Interviewer: What surface does the binder cover on this target, a Flavobacterium thioredoxin family protein?

The target sequence: MIRLLFIAALFLSTQVSFAQTWERNLEKAFADSKSQRKEILLVFTVRDHCETCDLLEQRVFQSEYFKQEVASRYILFKYDFETDKHSISEQELAARLRMVEKYNKDGFFPYLVLVAPDGRILKSRGSYDGESVASFLKFLK

The starting binder, an 83-residue minibinder: DVDELLATLKRLMPRALRILEEEADKEEKKELKAKLIEAREELKEEAKKQKKSEKFDRLILFEILIEEAIHALEKLEKKEDKQ

Folding the sequences together gives this model.
Amino acid sequence: MIRLLFIAALFLSTQVSFAQTWERNLEKAFADSKSQRKEILLVFTVRDHCETCDLLEQRVFQSEYFKQEVASRYILFKYDFETDKHSISEQELAARLRMVEKYNKDGFFPYLVLVAPDGRILKSRGSYDGESVASFLKFLK
Amino acid sequence: DVDELLATLKRLMPRALRILEEEADKEEKKELKAKLIEAREELKEEAKKQKKSEKFDRLILFEILIEEAIHALEKLEKKEDKQ
Repeated sequence: MIRLLFIAALFLSTQVSFAQTWERNLEKAFADSKSQRKEILLVFTVRDHCETCDLLEQRVFQSEYFKQEVASRYILFKYDFETDKHSISEQELAARLRMVEKYNKDGFFPYLVLVAPDGRILKSRGSYDGESVASFLKFLK
Repeated sequence: DVDELLATLKRLMPRALRILEEEADKEEKKELKAKLIEAREELKEEAKKQKKSEKFDRLILFEILIEEAIHALEKLEKKEDKQ
């Protein structure tokens, strides 16, 4: 009985939290989307001066619900814009301009776009009102 | 006028993209840079007025993109002056 309790305690202490990986390379994100036949959850955020972006990160992306139910279903890609003067290359700037022109040309943030492997917009959602994670993520279903 | 500024920015960004991806002459680059600098100054003035406006969040994205575009055009200008 004591051995079973130790095994159960060790099992509970070794429970794996689902990790999520946000892709940082746009070309790889689309390649992975095609090869894995997964849609891309494309997110536009600003690191500074965006309380709603901070709430979205903390309440949605870091939630167990998102990690367990959503993160593995999609290629996750985040454009995290910042006021840092270190410096994106001209190539990276062009890539960001292309993506804003196609997927977020009105300049909303936070802004979430569900993108097919062929680049079509499937669904989109702006803003975050602090609602529950499940309620916010209904637009994906 | 925030709506007019946003409309101007949405026209300027595709022009910046074209110049970054394709060859453009010096005159075209100078013209775009001047327009971006003018739009940046208008953005700064509007940001002073719009501390908690919902439209403020939209201006931040374009402020970041404008600064990056101006910086990129200045780098291209310096390359051409050395060539």

Designer: It covers a target helix running from Glu90 to Glu101, strand residues Val46 and Phe81, and loops around His86 and from Asn104 to Phe109. The binder uses its first and third helices. Every structure and binding outcome here is a computed prediction, not a measurement. Each round compares one swap in the binder with the incumbent, the best design so far.

Interviewer: Quick check on alanine in place of Leu17: gain, loss or wash?

Designer: A predicted gain, making this the incumbent. In the first helix, leucine touches the target's Ala94, Leu97 and Arg98; alanine keeps the last two. The binder's Leu65 now reaches the target's Phe81, so less bulk may let the helices settle differently.

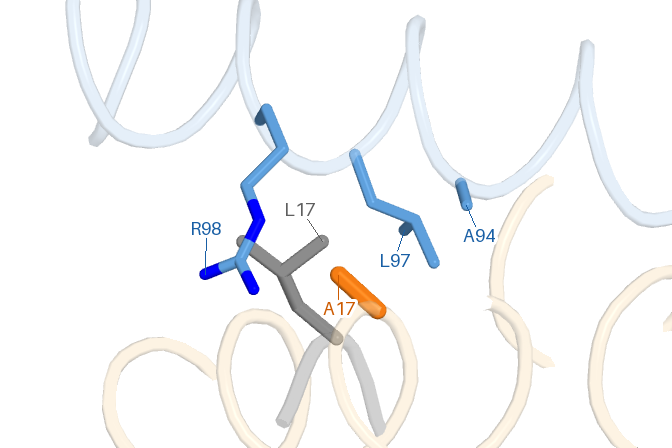
Alanine in place of Leu17 near the target's Ala94, Leu97 and Arg98, with the old side chain gray, the new one orange and target residues blue. These views use one predicted model apiece and draw its polar contacts as dashes; the text follows the consensus of the predictions, so the two can differ.

Interviewer: Does threonine in place of Phe62 reduce binding?

Designer: Yes, sharply, by prediction. This third-helix ring lies against the target's Asp106 and Gly107. With threonine, the binder has no reliable placement, perhaps because a short, branched side chain cannot cover that loop.

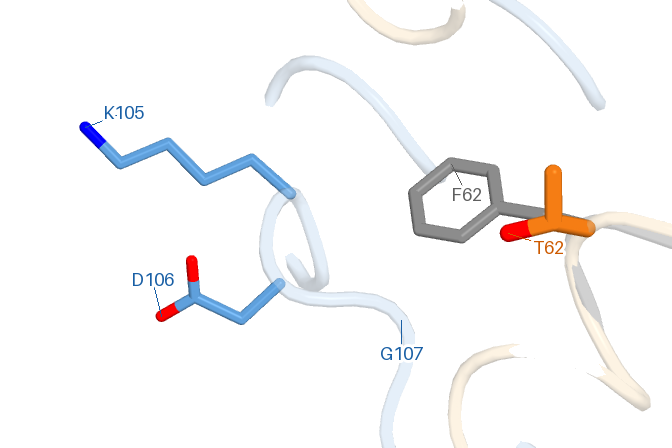
Threonine in place of Phe62, with the target's Lys105, Asp106 and Gly107.

Interviewer: Is lysine in place of Ala17 expected to enhance or reduce affinity?

Designer: It is expected to reduce it greatly. Lysine keeps alanine's partners and adds a salt bridge to the target's Glu101, but the binder's Leu65 loses the target's Phe81. Crowding, or positive charge beside the target's Arg98, may outweigh the bridge.

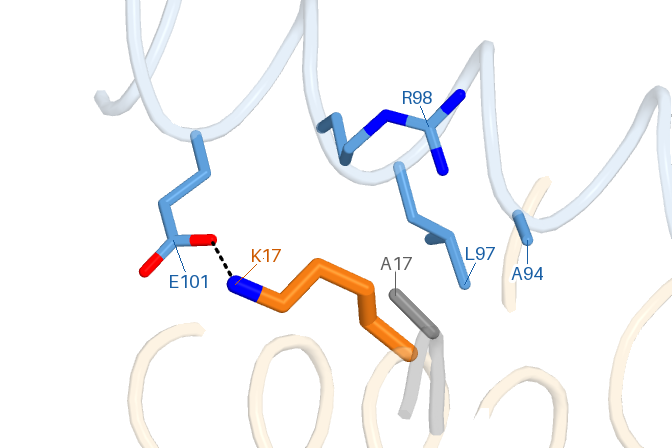
Lysine in place of Ala17, with the target's Ala94, Leu97, Arg98 and Glu101.

Interviewer: Would tyrosine in place of His71 strengthen the grip?

Designer: Yes, the modelled grip strengthens, and the swap joins Ala17 in the incumbent. Both rings rest on the target's His86 from the third helix. Tyrosine's larger face may cover it better, though the unchanged partner leaves that uncertain.

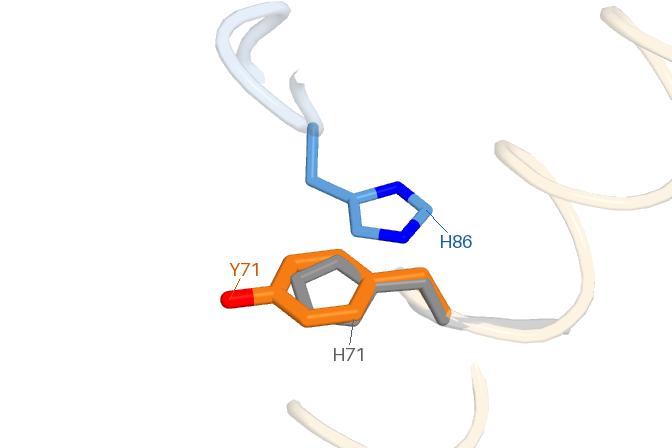
Tyrosine in place of His71, beside the target's His86.

Interviewer: In your view, is tyrosine in place of Phe62 a gain or a loss?

Designer: Seemingly neither; a predicted wash, so phenylalanine stays. Tyrosine retains the target's Gly107 and trades contact with Asp106 for a hydrogen bond to the backbone of Lys105. Either ring appears to serve.

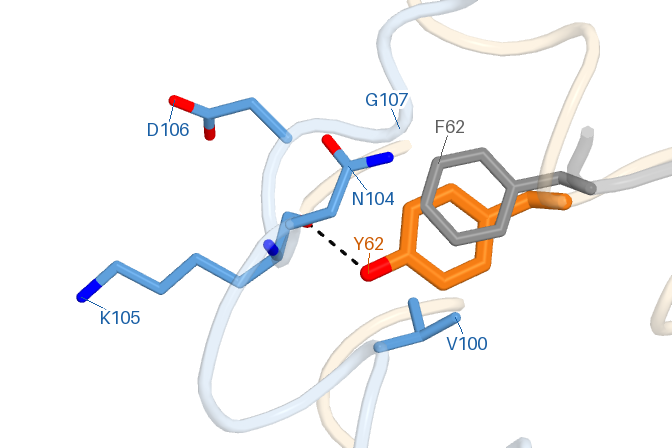
Tyrosine in place of Phe62, with the target's Val100 and Asn104 through Gly107.

Interviewer: Arginine in place of Leu65: gain, loss or wash?

Designer: A large predicted loss. This third-helix leucine nestles among the target's Phe81, Leu97 and Val100. Arginine leaves the complex without a dependable arrangement, plausibly because burying charge among hydrophobic side chains is costly.

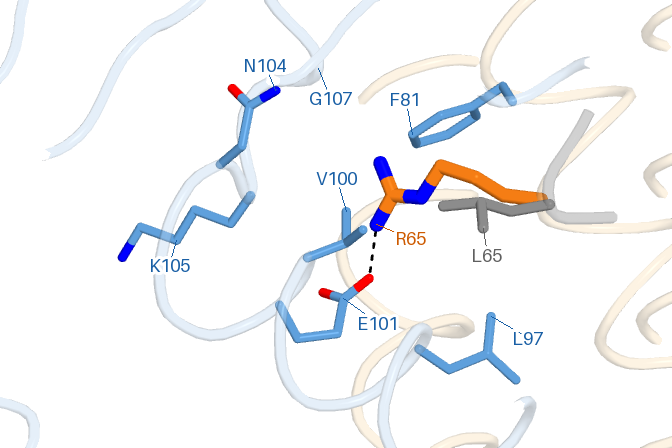
Arginine in place of Leu65, with target residues including Phe81, Leu97 and Val100.

Interviewer: Does leucine in place of Pro14 reduce binding?

Designer: No, predicted binding holds, and the incumbent stands. Either first-helix residue touches the target's Glu101. Meanwhile, the target's Asp106 gains a salt bridge with the binder's Arg58 and loses packing with its Lys10, changes that may cancel.

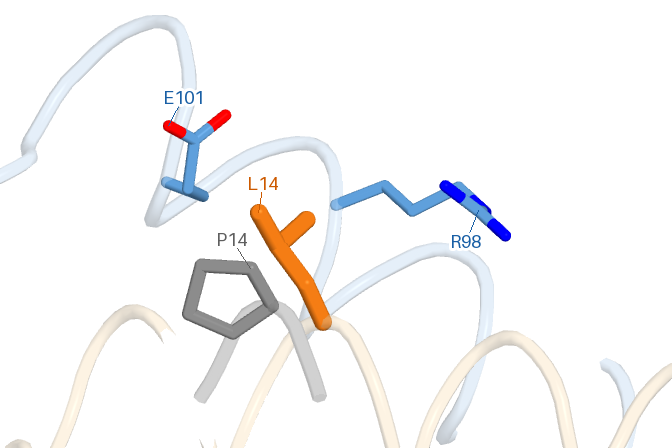
Leucine in place of Pro14, with the target's Arg98 and Glu101.

Interviewer: Should histidine in place of Arg18 enhance or reduce affinity?

Designer: Neither is expected, so arginine remains. Both only graze the target's Arg98, suggesting that this first-helix position is too peripheral to matter much.

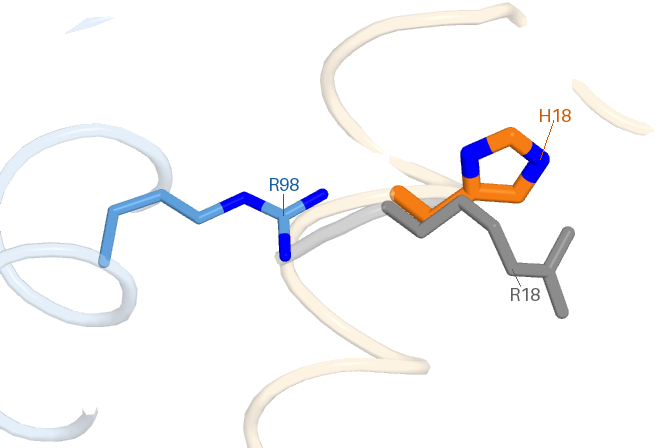
Histidine in place of Arg18, near the target's Arg98.

Interviewer: Would glutamate in place of Leu61 tighten the hold?

Designer: No, the computed hold is far weaker. From the third helix, leucine meets the target's Phe81, Val100, Gly107 and Phe109. Glutamate yields no trustworthy bound structure, probably because its carboxylate would shed water to enter a greasy pocket.

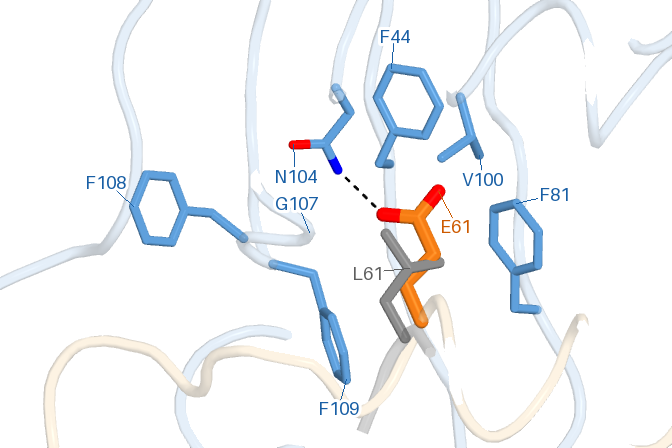
Glutamate in place of Leu61, with target residues including Phe81, Val100, Gly107 and Phe109.

Interviewer: Do you see glycine in place of Phe62 as a gain or a loss?

Designer: Seemingly a heavy loss in the prediction, with the binder's position left uncertain. Glycine removes the ring covering the target's Asp106 and Gly107, and may also loosen the helix. Alongside threonine and tyrosine, it suggests a need for a broad side chain.

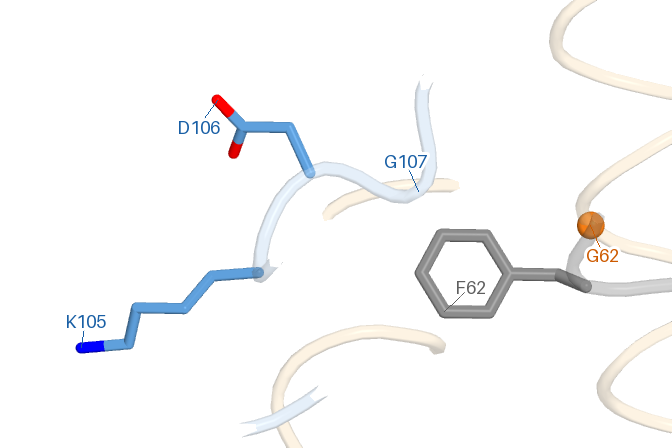
Glycine in place of Phe62, with the target's Lys105, Asp106 and Gly107.

Interviewer: A quick check on serine in place of Arg58: gain, loss or wash?

Designer: A computed gain, carried forward with Ala17 and Tyr71. Arginine leans on the target's Phe108, whereas serine hydrogen-bonds to the backbone of its Asp106. The binder's Asp57 also regains contact with the target's Phe109. A short polar side chain may suit the third helix's approach to this loop.

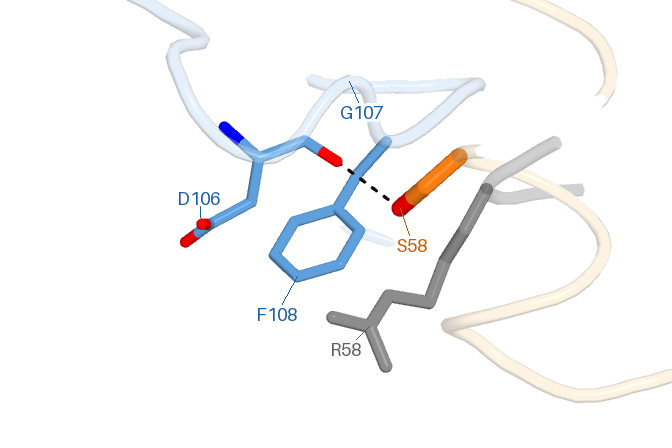
Serine in place of Arg58, with the target's Asp106, Gly107 and Phe108.

Interviewer: Does alanine in place of Pro14 weaken binding?

Designer: No, modelled binding holds, and proline stays. Alanine hardly reaches the target's Glu101, which proline touches. Since leucine is also neutral, that contact seems to contribute little.

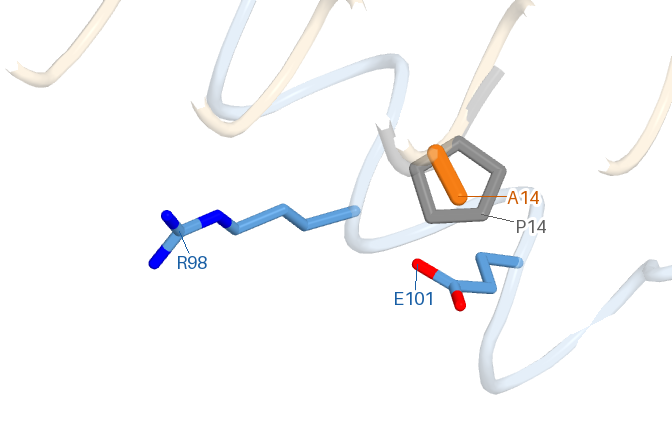
Alanine in place of Pro14, with the target's Arg98 and Glu101.

Interviewer: Is valine in place of Ile60 likely to raise or lower affinity?

Designer: It is expected to do neither, leaving the incumbent unchanged. Both branched side chains reach the target's Phe109 from the third helix, so isoleucine's extra carbon appears dispensable.

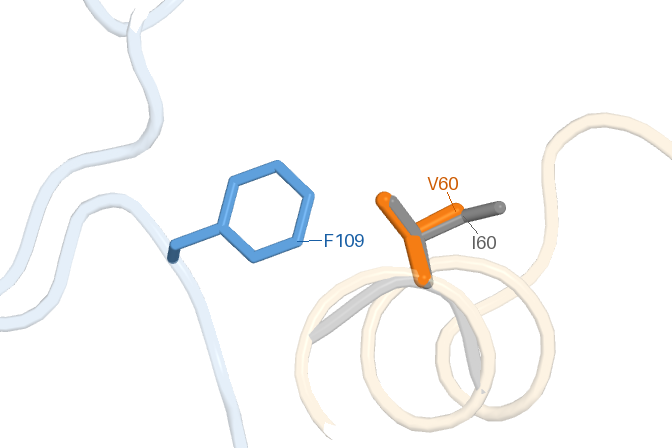
Valine in place of Ile60, beside the target's Phe109.

Interviewer: Would leucine in place of Tyr71 strengthen the grip?

Designer: No, the predicted grip weakens. Leucine touches the target's Lys85 instead of His86, and the binder's Glu68 also loses packing against that histidine. A flat ring seems better suited to holding it.

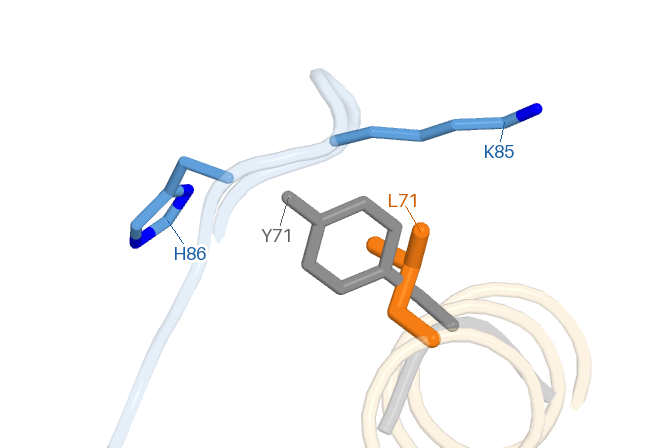
Leucine in place of Tyr71, with the target's Lys85 and His86.

Interviewer: How do you judge leucine in place of Ala17, restoring the original residue?

Designer: As a predicted loss. Leucine adds the target's Ala94 to alanine's contacts, but the binder's Glu21 loses Ala94 and its Pro14 loses the target's Glu101. With both leucine and lysine trailing alanine, space here seems limited.

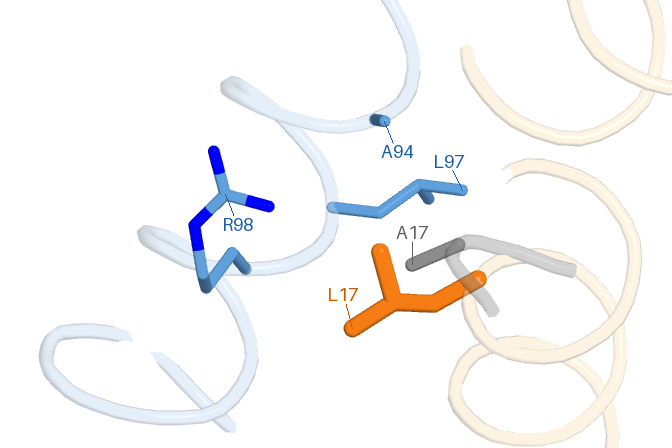
Leucine in place of Ala17, with the target's Ala94, Leu97 and Arg98.

Interviewer: Phenylalanine in place of Leu61: gain, loss or wash?

Designer: A computed wash, so leucine remains. The ring keeps the target's Gly107 and Phe109 and exchanges Phe81 for Val100, while some contacts shift elsewhere. Given glutamate's result, hydrophobic character appears to matter more than exact shape.

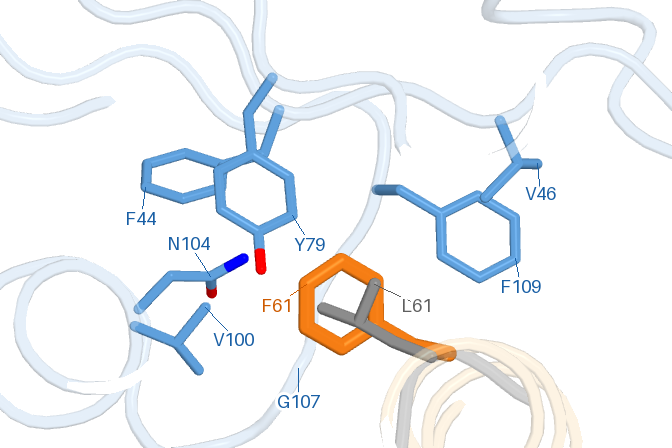
Phenylalanine in place of Leu61, with target residues including Val100, Gly107 and Phe109.

Interviewer: Does isoleucine in place of Glu68 reduce binding?

Designer: Yes, predicted binding drops steeply. This third-helix glutamate hydrogen-bonds to both the backbone and side chain of the target's His86, and touches its Leu93. Isoleucine keeps Leu93 and meets Lys85, but its side chain cannot form those bonds. The binder shifts, suggesting that they anchor it.

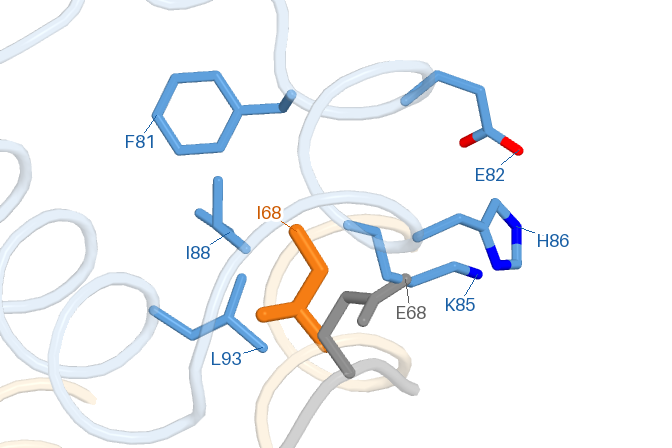
Isoleucine in place of Glu68, with target residues including Lys85, His86 and Leu93.

Interviewer: Which design comes out best overall?

Designer: The one with alanine in place of Leu17, serine in place of Arg58 and tyrosine in place of His71. It is predicted to bind far better than the start, with a confidently modelled interface.

Its sequence: DVDELLATLKRLMPRAARILEEEADKEEKKELKAKLIEAREELKEEAKKQKKSEKFDSLILFEILIEEAIYALEKLEKKEDKQ

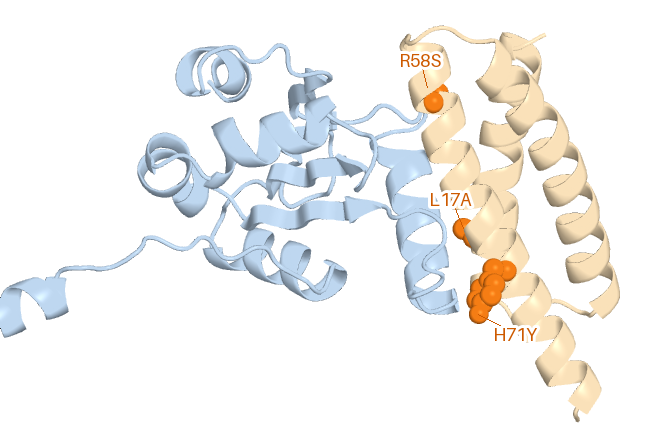
The final complex, with the target pale blue, the binder pale orange and side chains that differ from the start as orange spheres.

Interviewer: What does this target want from a binder?

Designer: The predictions favor a hydrophobic center on the third helix: leucine or phenylalanine at binder position 61 and leucine at 65, facing the patch formed by the target's Phe81, Leu97, Val100 and Phe109. Beside it, they favor an aromatic ring at 62 over the target's Gly107, and serine at 58 bonding to that loop's backbone. The target's His86 is best served by glutamate at 68 and tyrosine at 71. On the first helix, alanine is preferred at 17, while 14 and 18, like 60 on the third, tolerate the swaps tried.

They argue against charge at 61 or 65, small side chains at 62, bulk at 17, and aliphatic replacements for the residues holding the target's His86.